A methionine, set on a strand between a glycine and another methionine, is the landmark of this site on a DUF4440 domain-containing protein from Lactobacillaceae.

The target's sequence is: MTDKEAVLQLYRDHNKYMVAGDVKRLGALLDDDFYLKHMTGMMQDKTTWLGEIQSGQMHYFSSDEAHVDISELSDDQAVLVGQSQVDASIHGSRNTWPLELTLHDQKIDGQWRIMYITARMY

The starting design, an 85-residue minibinder, is: SKKKRKLFEKSAKAFQKFLDAFAEKYPDLFNKIKKLAKENGITFLEAAKLIADDAPEEQKKELKMLIGGMGFMKKKKKELEKEEQ

The predicted pose of the binder on its target:
Amino acid sequence: MTDKEAVLQLYRDHNKYMVAGDVKRLGALLDDDFYLKHMTGMMQDKTTWLGEIQSGQMHYFSSDEAHVDISELSDDQAVLVGQSQVDASIHGSRNTWPLELTLHDQKIDGQWRIMYITARMY
Amino acid sequence: SKKKRKLFEKSAKAFQKFLDAFAEKYPDLFNKIKKLAKENGITFLEAAKLIADDAPEEQKKELKMLIGGMGFMKKKKKELEKEEQ
């Protein structure tokens, strides 16, 4: 599997496990110091975000990929911008969100991991 | 915890910028929510919830995001205040 394919797979697996509510497999993609910067600029660390998915405070019903671009790729760092239509309840507000995620990834010990994500509406 | 307090304070600052940007982008809607809250003796959040489904379609997604963010910030503030009692 090429680095480009692995970075693309990270984004697709992230969306898949997020929708499935599979916090174990989702957590395996994330660095221990991972954080998510929400569309409002609010930040959550790994443990808090995964806990909210498990409790249902963040609930993802579906994700429909519209566009993906790898804007940076080196031997050990990548930036991927993914745009998806996401039906989700985000802190009690349900909508279909045109969600652009920017994934900042690193390859550590031969494995690609997501270090942090920023989100905006596109 | 101290890490959670620090993350909350960063989030509150960023959310205030989001709120200010919303008020600048949609001043008529923002002022309508303020007026509704004042006239009915309810919070801005409560007033926003009352009119969200009737907001113009262009503005509705951003208003719903604002509502979610305000609810989140209110909940986290209460949780931190309880821990610090």

That methionine is the target's Met42, and the binder approaches it with its first and fourth helices. Every structure here is computed, and every outcome comes from comparing predicted interfaces, with nothing measured. Each variant makes substitutions in the baseline, the best binder so far.

Take aspartate in place of Ser11, histidine in place of Phe18 and phenylalanine in place of Lys64. On the target, the serine touches Met42 and hydrogen-bonds to Met43's backbone, Thr40 meets the original phenylalanine, and Ser93 bonds to the lysine's backbone. Where does predicted binding rank? Below the baseline. No reliable binding arrangement emerges, and the three effects cannot be separated.

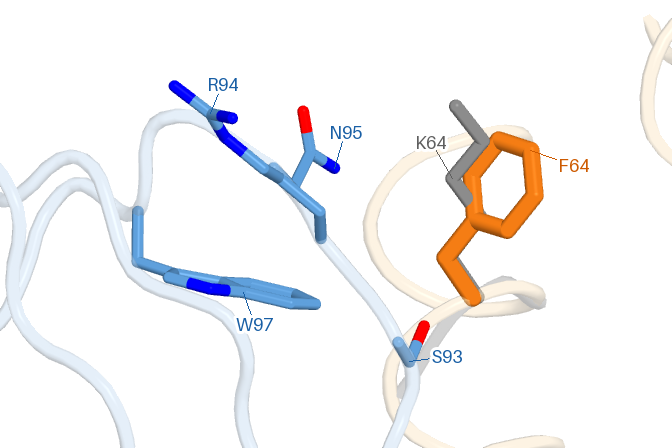
Phenylalanine (orange) in place of Lys64 (gray), overlaid on the baseline's pose, with target Ser93, Arg94, Asn95 and Trp97 (blue). Here and below, any dashes link polar atoms that lie close in one sampled model; the text counts only contacts that most of the models share.

Next come tyrosine in place of Leu7, serine in place of Phe18 and histidine in place of Met65. The leucine lies against target Met43, Gln44 and Asp45, the phenylalanine against Thr40, and the methionine against Met39, Thr40 and Trp97. Is this enhancing, neutral or detrimental for predicted affinity? Detrimental. The binder's placement becomes uncertain, perhaps because three hydrophobic contacts turn more polar together.

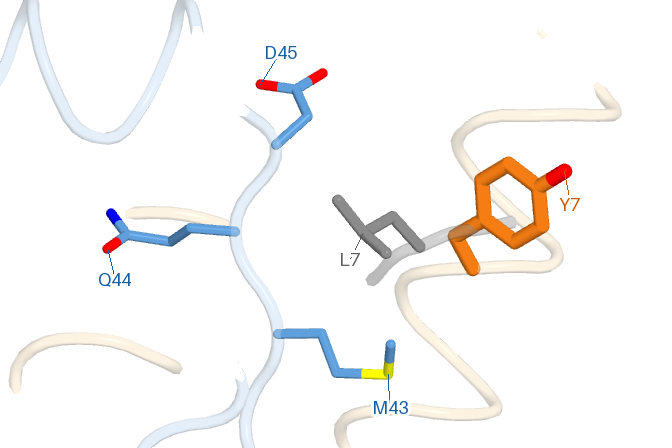
Tyrosine in place of Leu7, overlaid on the baseline's pose, with target Met43, Gln44 and Asp45.

Consider valine in place of Met65, which touches target Trp97, and leucine in place of Phe72, which touches target Met42, Gln44 and His91. Gain, loss or wash? A predicted loss, with no dependable docking. Both replacements are hydrophobic, so that property alone seems insufficient.

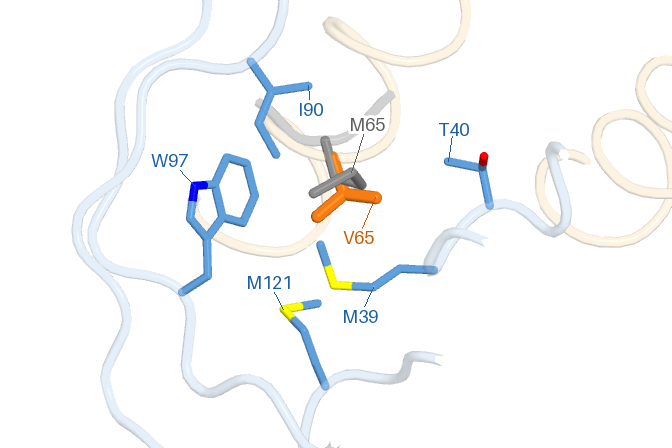
Valine in place of Met65, with target Met39, Thr40 and Trp97.

Now put phenylalanine in place of Leu7, aspartate in place of Phe18 and arginine in place of Lys61. The originals meet the target around Met43, at Thr40 and through a hydrogen bond to Thr96's backbone, respectively. How should this variant rank? Below the baseline in predicted binding, and without a trustworthy arrangement to explain why.

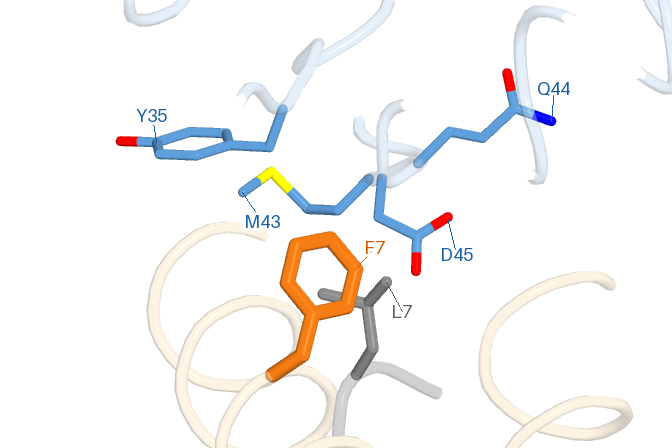
Phenylalanine in place of Leu7, with target Tyr35, Met43, Gln44 and Asp45.

Try isoleucine in place of Glu62, threonine in place of Lys64 and leucine in place of Met65. These fourth-helix residues respectively graze target Met121, bond to Ser93 and rest on Met39, Thr40 and Trp97. How would you classify the effect on modelled affinity? Detrimental. The complex is too uncertain to single out a cause.

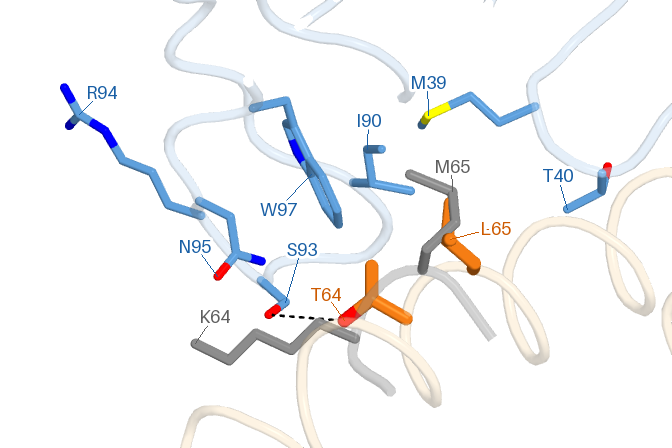
Leucine in place of Met65 and threonine in place of Lys64, with target Met39, Thr40, Ser93 and Trp97.

What about methionine in place of Phe72 alone, removing the ring that lies against target Met42, Gln44 and His91? A large predicted gain, and this becomes the baseline. Met72 keeps those partners and adds target His38. Binder Ile67, Lys75 and Lys76 pick up target Ser93, His91 and the Met43 backbone, respectively, while binder Leu7 loosens from target Met43 and Gln44. A flexible, unbranched chain probably lets the helix settle better than a rigid ring does.

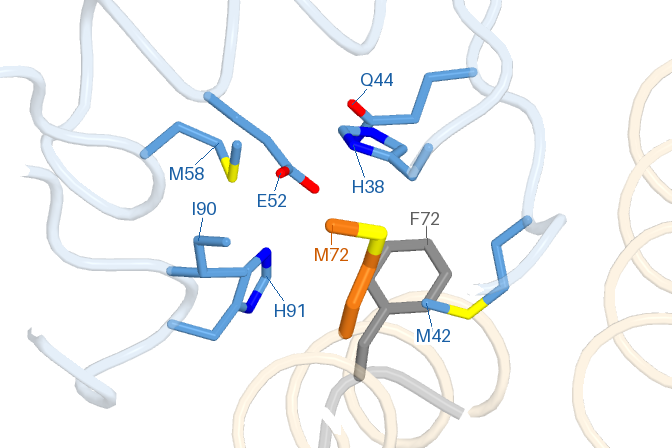
Methionine in place of Phe72, with target His38, Met42, Gln44 and His91.

Suppose we have asparagine in place of Phe15, alanine in place of Glu62 and isoleucine in place of Met72. The phenylalanine covers target Thr40 and Met42, the glutamate brushes Met121, and the methionine has the four partners just described. Where does this stand? Far below the baseline in predicted binding, with no settled placement. Disturbing two contacts with target Met42 may be responsible.

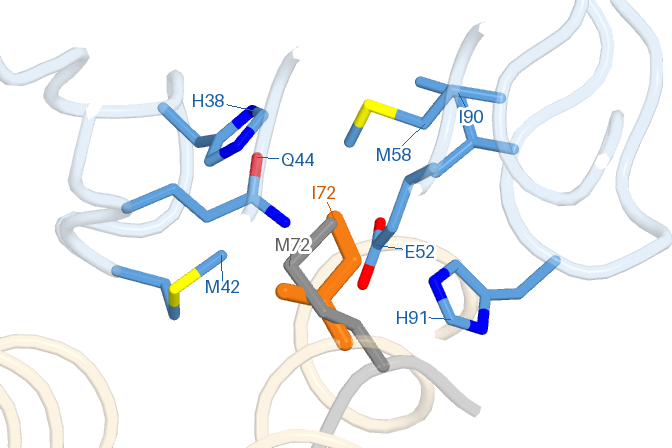
Isoleucine in place of Met72, with target His38, Met42, Gln44 and His91.

Binder Lys64 now lies along target Asn95 and Trp97 as well as bonding to Ser93, while binder Gly69 just reaches target Met42. Does glutamine in place of Lys64, with phenylalanine in place of Gly69, help or harm predicted affinity? It harms it greatly, leaving no credible docking. A ring may not fit where glycine sits, though that substitution is not isolated.

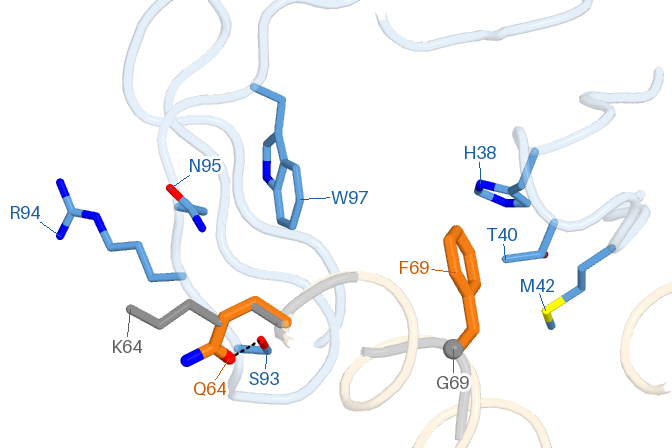
Glutamine in place of Lys64 and phenylalanine in place of Gly69, with target Met42, Ser93 and Trp97.

Here are asparagine in place of Ser11, histidine in place of Leu45 and isoleucine in place of Gly68. The serine meets target Met42 and Met43, the third-helix leucine has no consistent partner, and the glycine skims target Ile90, His91 and Ser93. Gain, loss or wash? A predicted gain, and all three carry forward. Asn11 preserves serine's contacts, His45 stays off the interface, and Ile68 nestles against target Ile90, Ser93 and Trp97. Binder Phe18 adds target Met39, although binder Lys64 loses its bond to target Ser93. Filling space beside a hydrophobic patch is a plausible reason, but the credit belongs to the set.

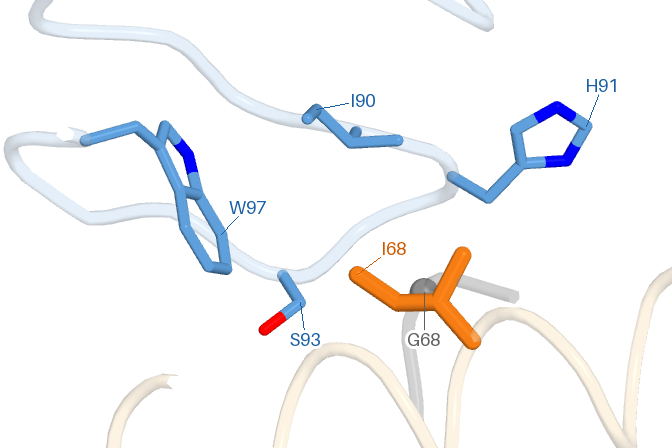
Isoleucine in place of Gly68, with target Ile90, His91, Ser93 and Trp97.

How should we rank methionine in place of Glu62, which now rests on target Met121? About level with the baseline in predicted binding, so glutamate stays. Methionine finds the same lone partner, apparently adding little.

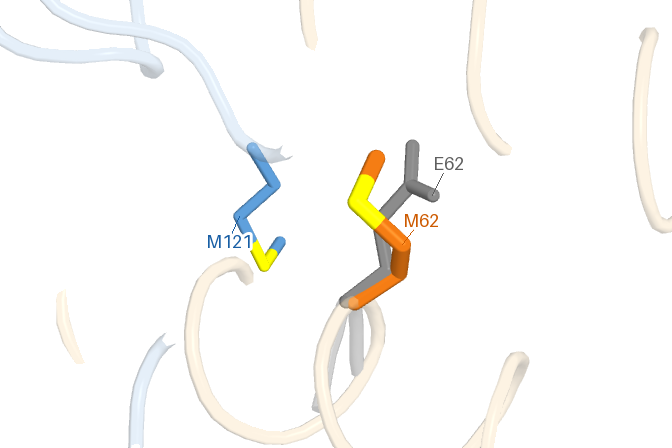
Methionine in place of Glu62, with target Met121.

Take methionine in place of Asn11, which bonds to target Met43's backbone, and tryptophan in place of Met65, which touches target Met39, Thr40 and Trp97. Enhancing, neutral or detrimental? Roughly neutral for predicted affinity, and neither is kept. Trp65 adds target His38, Ile90 and Met121, but binder positions 11 and 61 lose their hydrogen bonds to the target's backbone. Those losses may offset the broader packing.

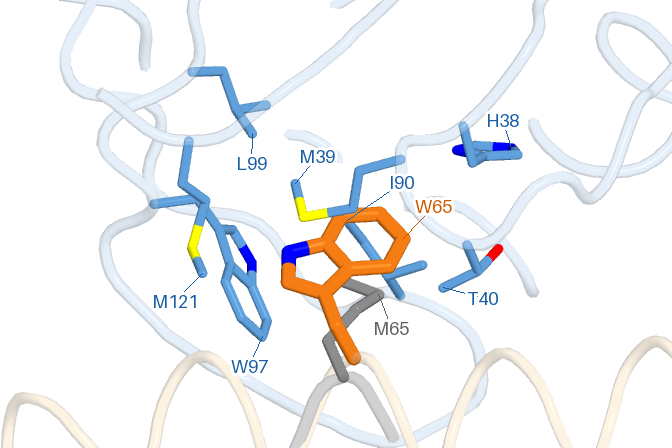
Tryptophan in place of Met65, with target His38, Met39, Ile90, Trp97 and Met121.

Consider tyrosine in place of Ala14, aspartate in place of Lys61 and valine in place of Ile68. On the target, the alanine meets Gly41; the lysine, Asn95, Thr96 and Pro98; and the isoleucine, Ile90, Ser93 and Trp97. Does predicted binding rise, fall or hold? It falls. Tyr14 adds target Met42 and Met43, but Asp61 lacks the bond to target Thr96 and Val68 misses target Ser93. The shorter side chains may give up more than tyrosine supplies.

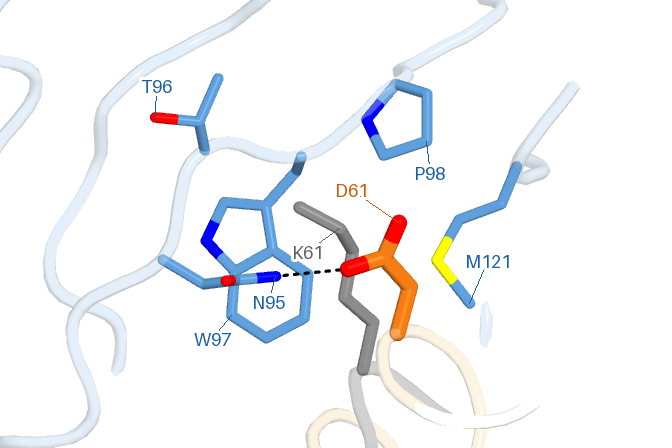
Aspartate in place of Lys61, with target Asn95, Thr96 and Pro98.

Where would you put arginine in place of Lys61 alone, given lysine's hydrogen bonds to target Asn95 and Thr96? About level in predicted binding, so lysine remains. Arginine keeps target Thr96 and Pro98 and trades Asn95 for Met121, seemingly an even exchange.

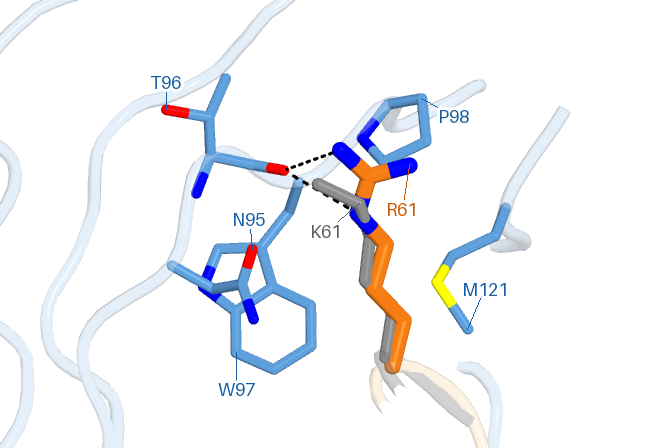
Arginine in place of Lys61, with target Asn95, Thr96, Pro98 and Met121.

On the first helix, Ala14 sits against target Gly41, and Phe18 against target Met39 and Thr40. What is the expected effect on affinity of glycine in place of Ala14 with leucine in place of Phe18? Strongly detrimental, with no reliable placement. Glycine removes a methyl group and tends to loosen helices, which may matter when a neighbouring contact also shrinks.

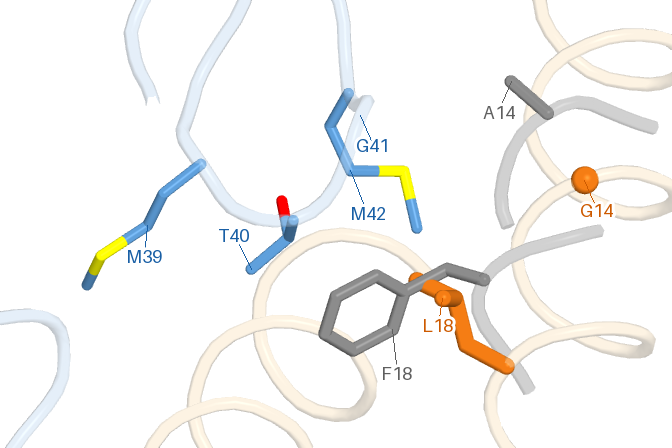
Leucine in place of Phe18 and glycine in place of Ala14, with target Met39, Thr40 and Gly41.

And asparagine in place of Phe18 alone, over the same target Met39 and Thr40: gain, loss or wash? A large predicted loss. Asn18 hydrogen-bonds to target Thr40's backbone, but binder Ala14 and Phe15 lose target Gly41 and Thr40, respectively. A polar bond seems poor compensation for nonpolar packing here.

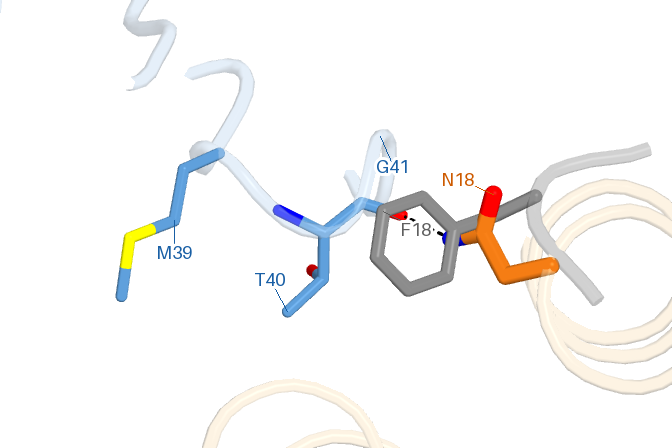
Asparagine in place of Phe18, with target Met39, Thr40 and Gly41.

Pair methionine in place of Leu7, now only grazing target Met43, with lysine in place of Phe18, the cover for target Met39 and Thr40. How does predicted binding rank? Below the baseline. Met7 remains marginal, Lys18 touches only target Thr40, and binder Met65 loses target Trp97. Bringing a charge onto this patch may be costly.

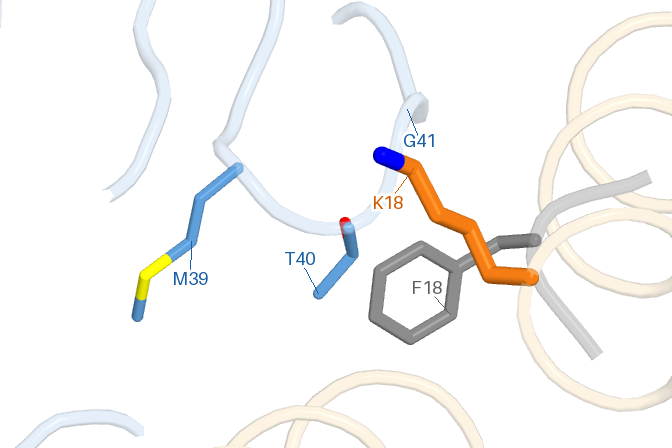
Lysine in place of Phe18, with target Met39, Thr40 and Gly41.

How would you classify leucine in place of Ala14, beside target Gly41, together with valine in place of Met73, beside target Met42? Detrimental to computed affinity. Both keep their partners, so the contacts do not explain the decline.

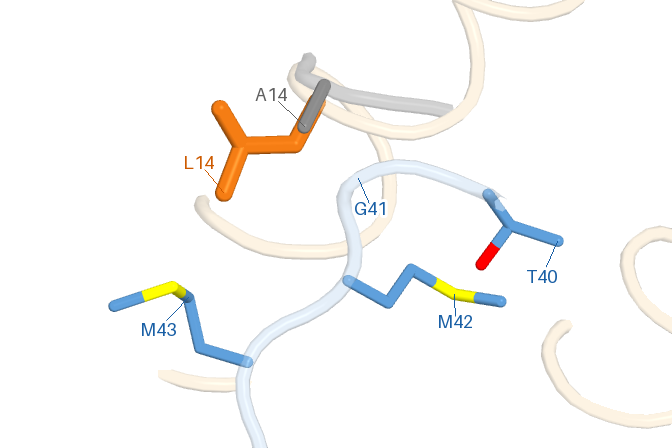
Leucine in place of Ala14, with target Thr40, Gly41 and Met42.

Histidine in place of Phe18 offers a different ring to target Met39 and Thr40. Gain, loss or wash? A large predicted loss. His18 retains only target Thr40, and its polarity probably suits this surface poorly, aromatic though it is.

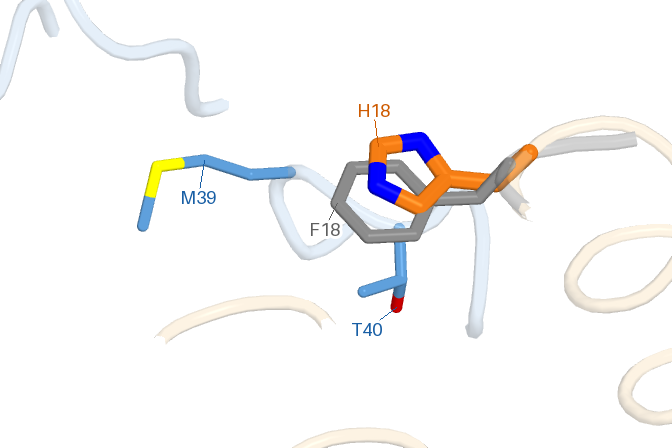
Histidine in place of Phe18, with target Met39 and Thr40.

Now combine leucine in place of Phe18 with glycine in place of Lys64. The ring covers target Met39 and Thr40, while the lysine only brushes Ser93, Arg94, Asn95 and Trp97. Where does this variant rank? Above the baseline in predicted binding, and both substitutions stay. Leu18 touches target Thr40, and Gly64's backbone bonds to target Ser93. Binder Met65, Ile67 and Ile68 gain target Met121, Ser93 and Thr40, respectively, although binder Phe15 and Met65 leave Thr40 and the bond to target Thr96 disappears. Removing the lysine side chain may let the helix reseat. Leucine also appears in an earlier losing pair, so context seems to matter, and neither substitution earns the credit alone.

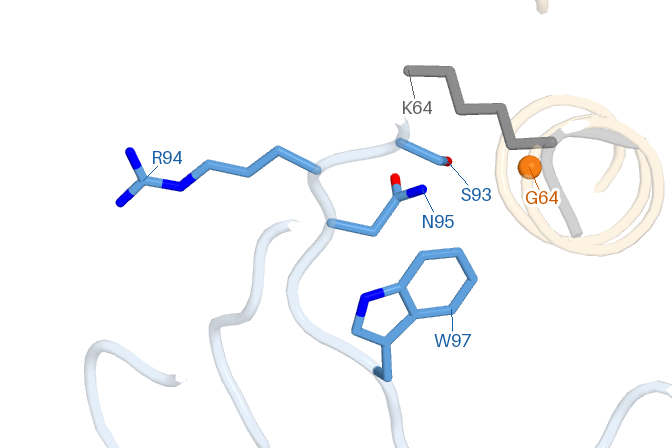
Glycine in place of Lys64, with target Ser93, Arg94, Asn95 and Trp97.

That variant is the best overall, carrying Asn11, Leu18, His45, Gly64, Ile68 and Met72. Its interface is confidently modelled, and its predicted binding is far better than the starting design's.

Its sequence is: SKKKRKLFEKNAKAFQKLLDAFAEKYPDLFNKIKKLAKENGITFHEAAKLIADDAPEEQKKELGMLIIGMGMMKKKKKELEKEEQ

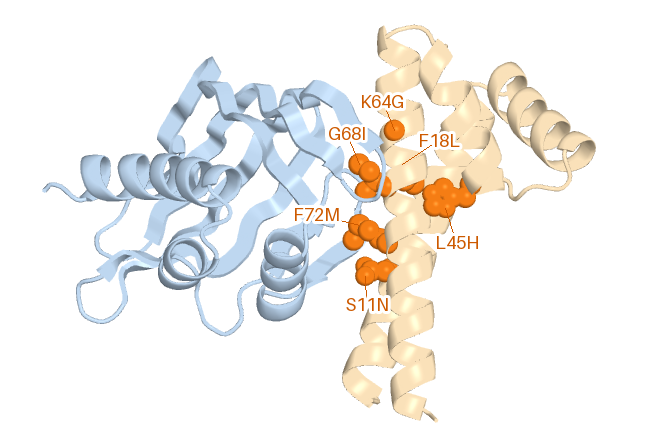
The final complex, with the target pale blue, the binder pale orange and side chains that differ from the start as orange spheres.

What, then, does this target want? The predictions favor two helices laying well-fitted nonpolar side chains across the target's Met39 to Met43 stretch and its Ile90 and Trp97 patch. On the binder's fourth helix, flexible methionine at 72, against target His38, Met42 and His91, has the clearest support. Isoleucine at 68 and glycine at 64 are favored within their combinations, alongside the retained Met65 and Met73, a long basic residue at 61, and a salt bridge from Lys75 to target Glu52.

On the first helix, they favor a hydrogen-bonding side chain at 11 for target Met43's backbone, small alanine at 14, and hydrophobic residues at 15 and 18. They disfavor polar or charged residues at 18 and, on weaker evidence from combined substitutions, bulk at 69 and branched chains at 65, 72 and 73. Extra contacts alone do not ensure better predicted binding.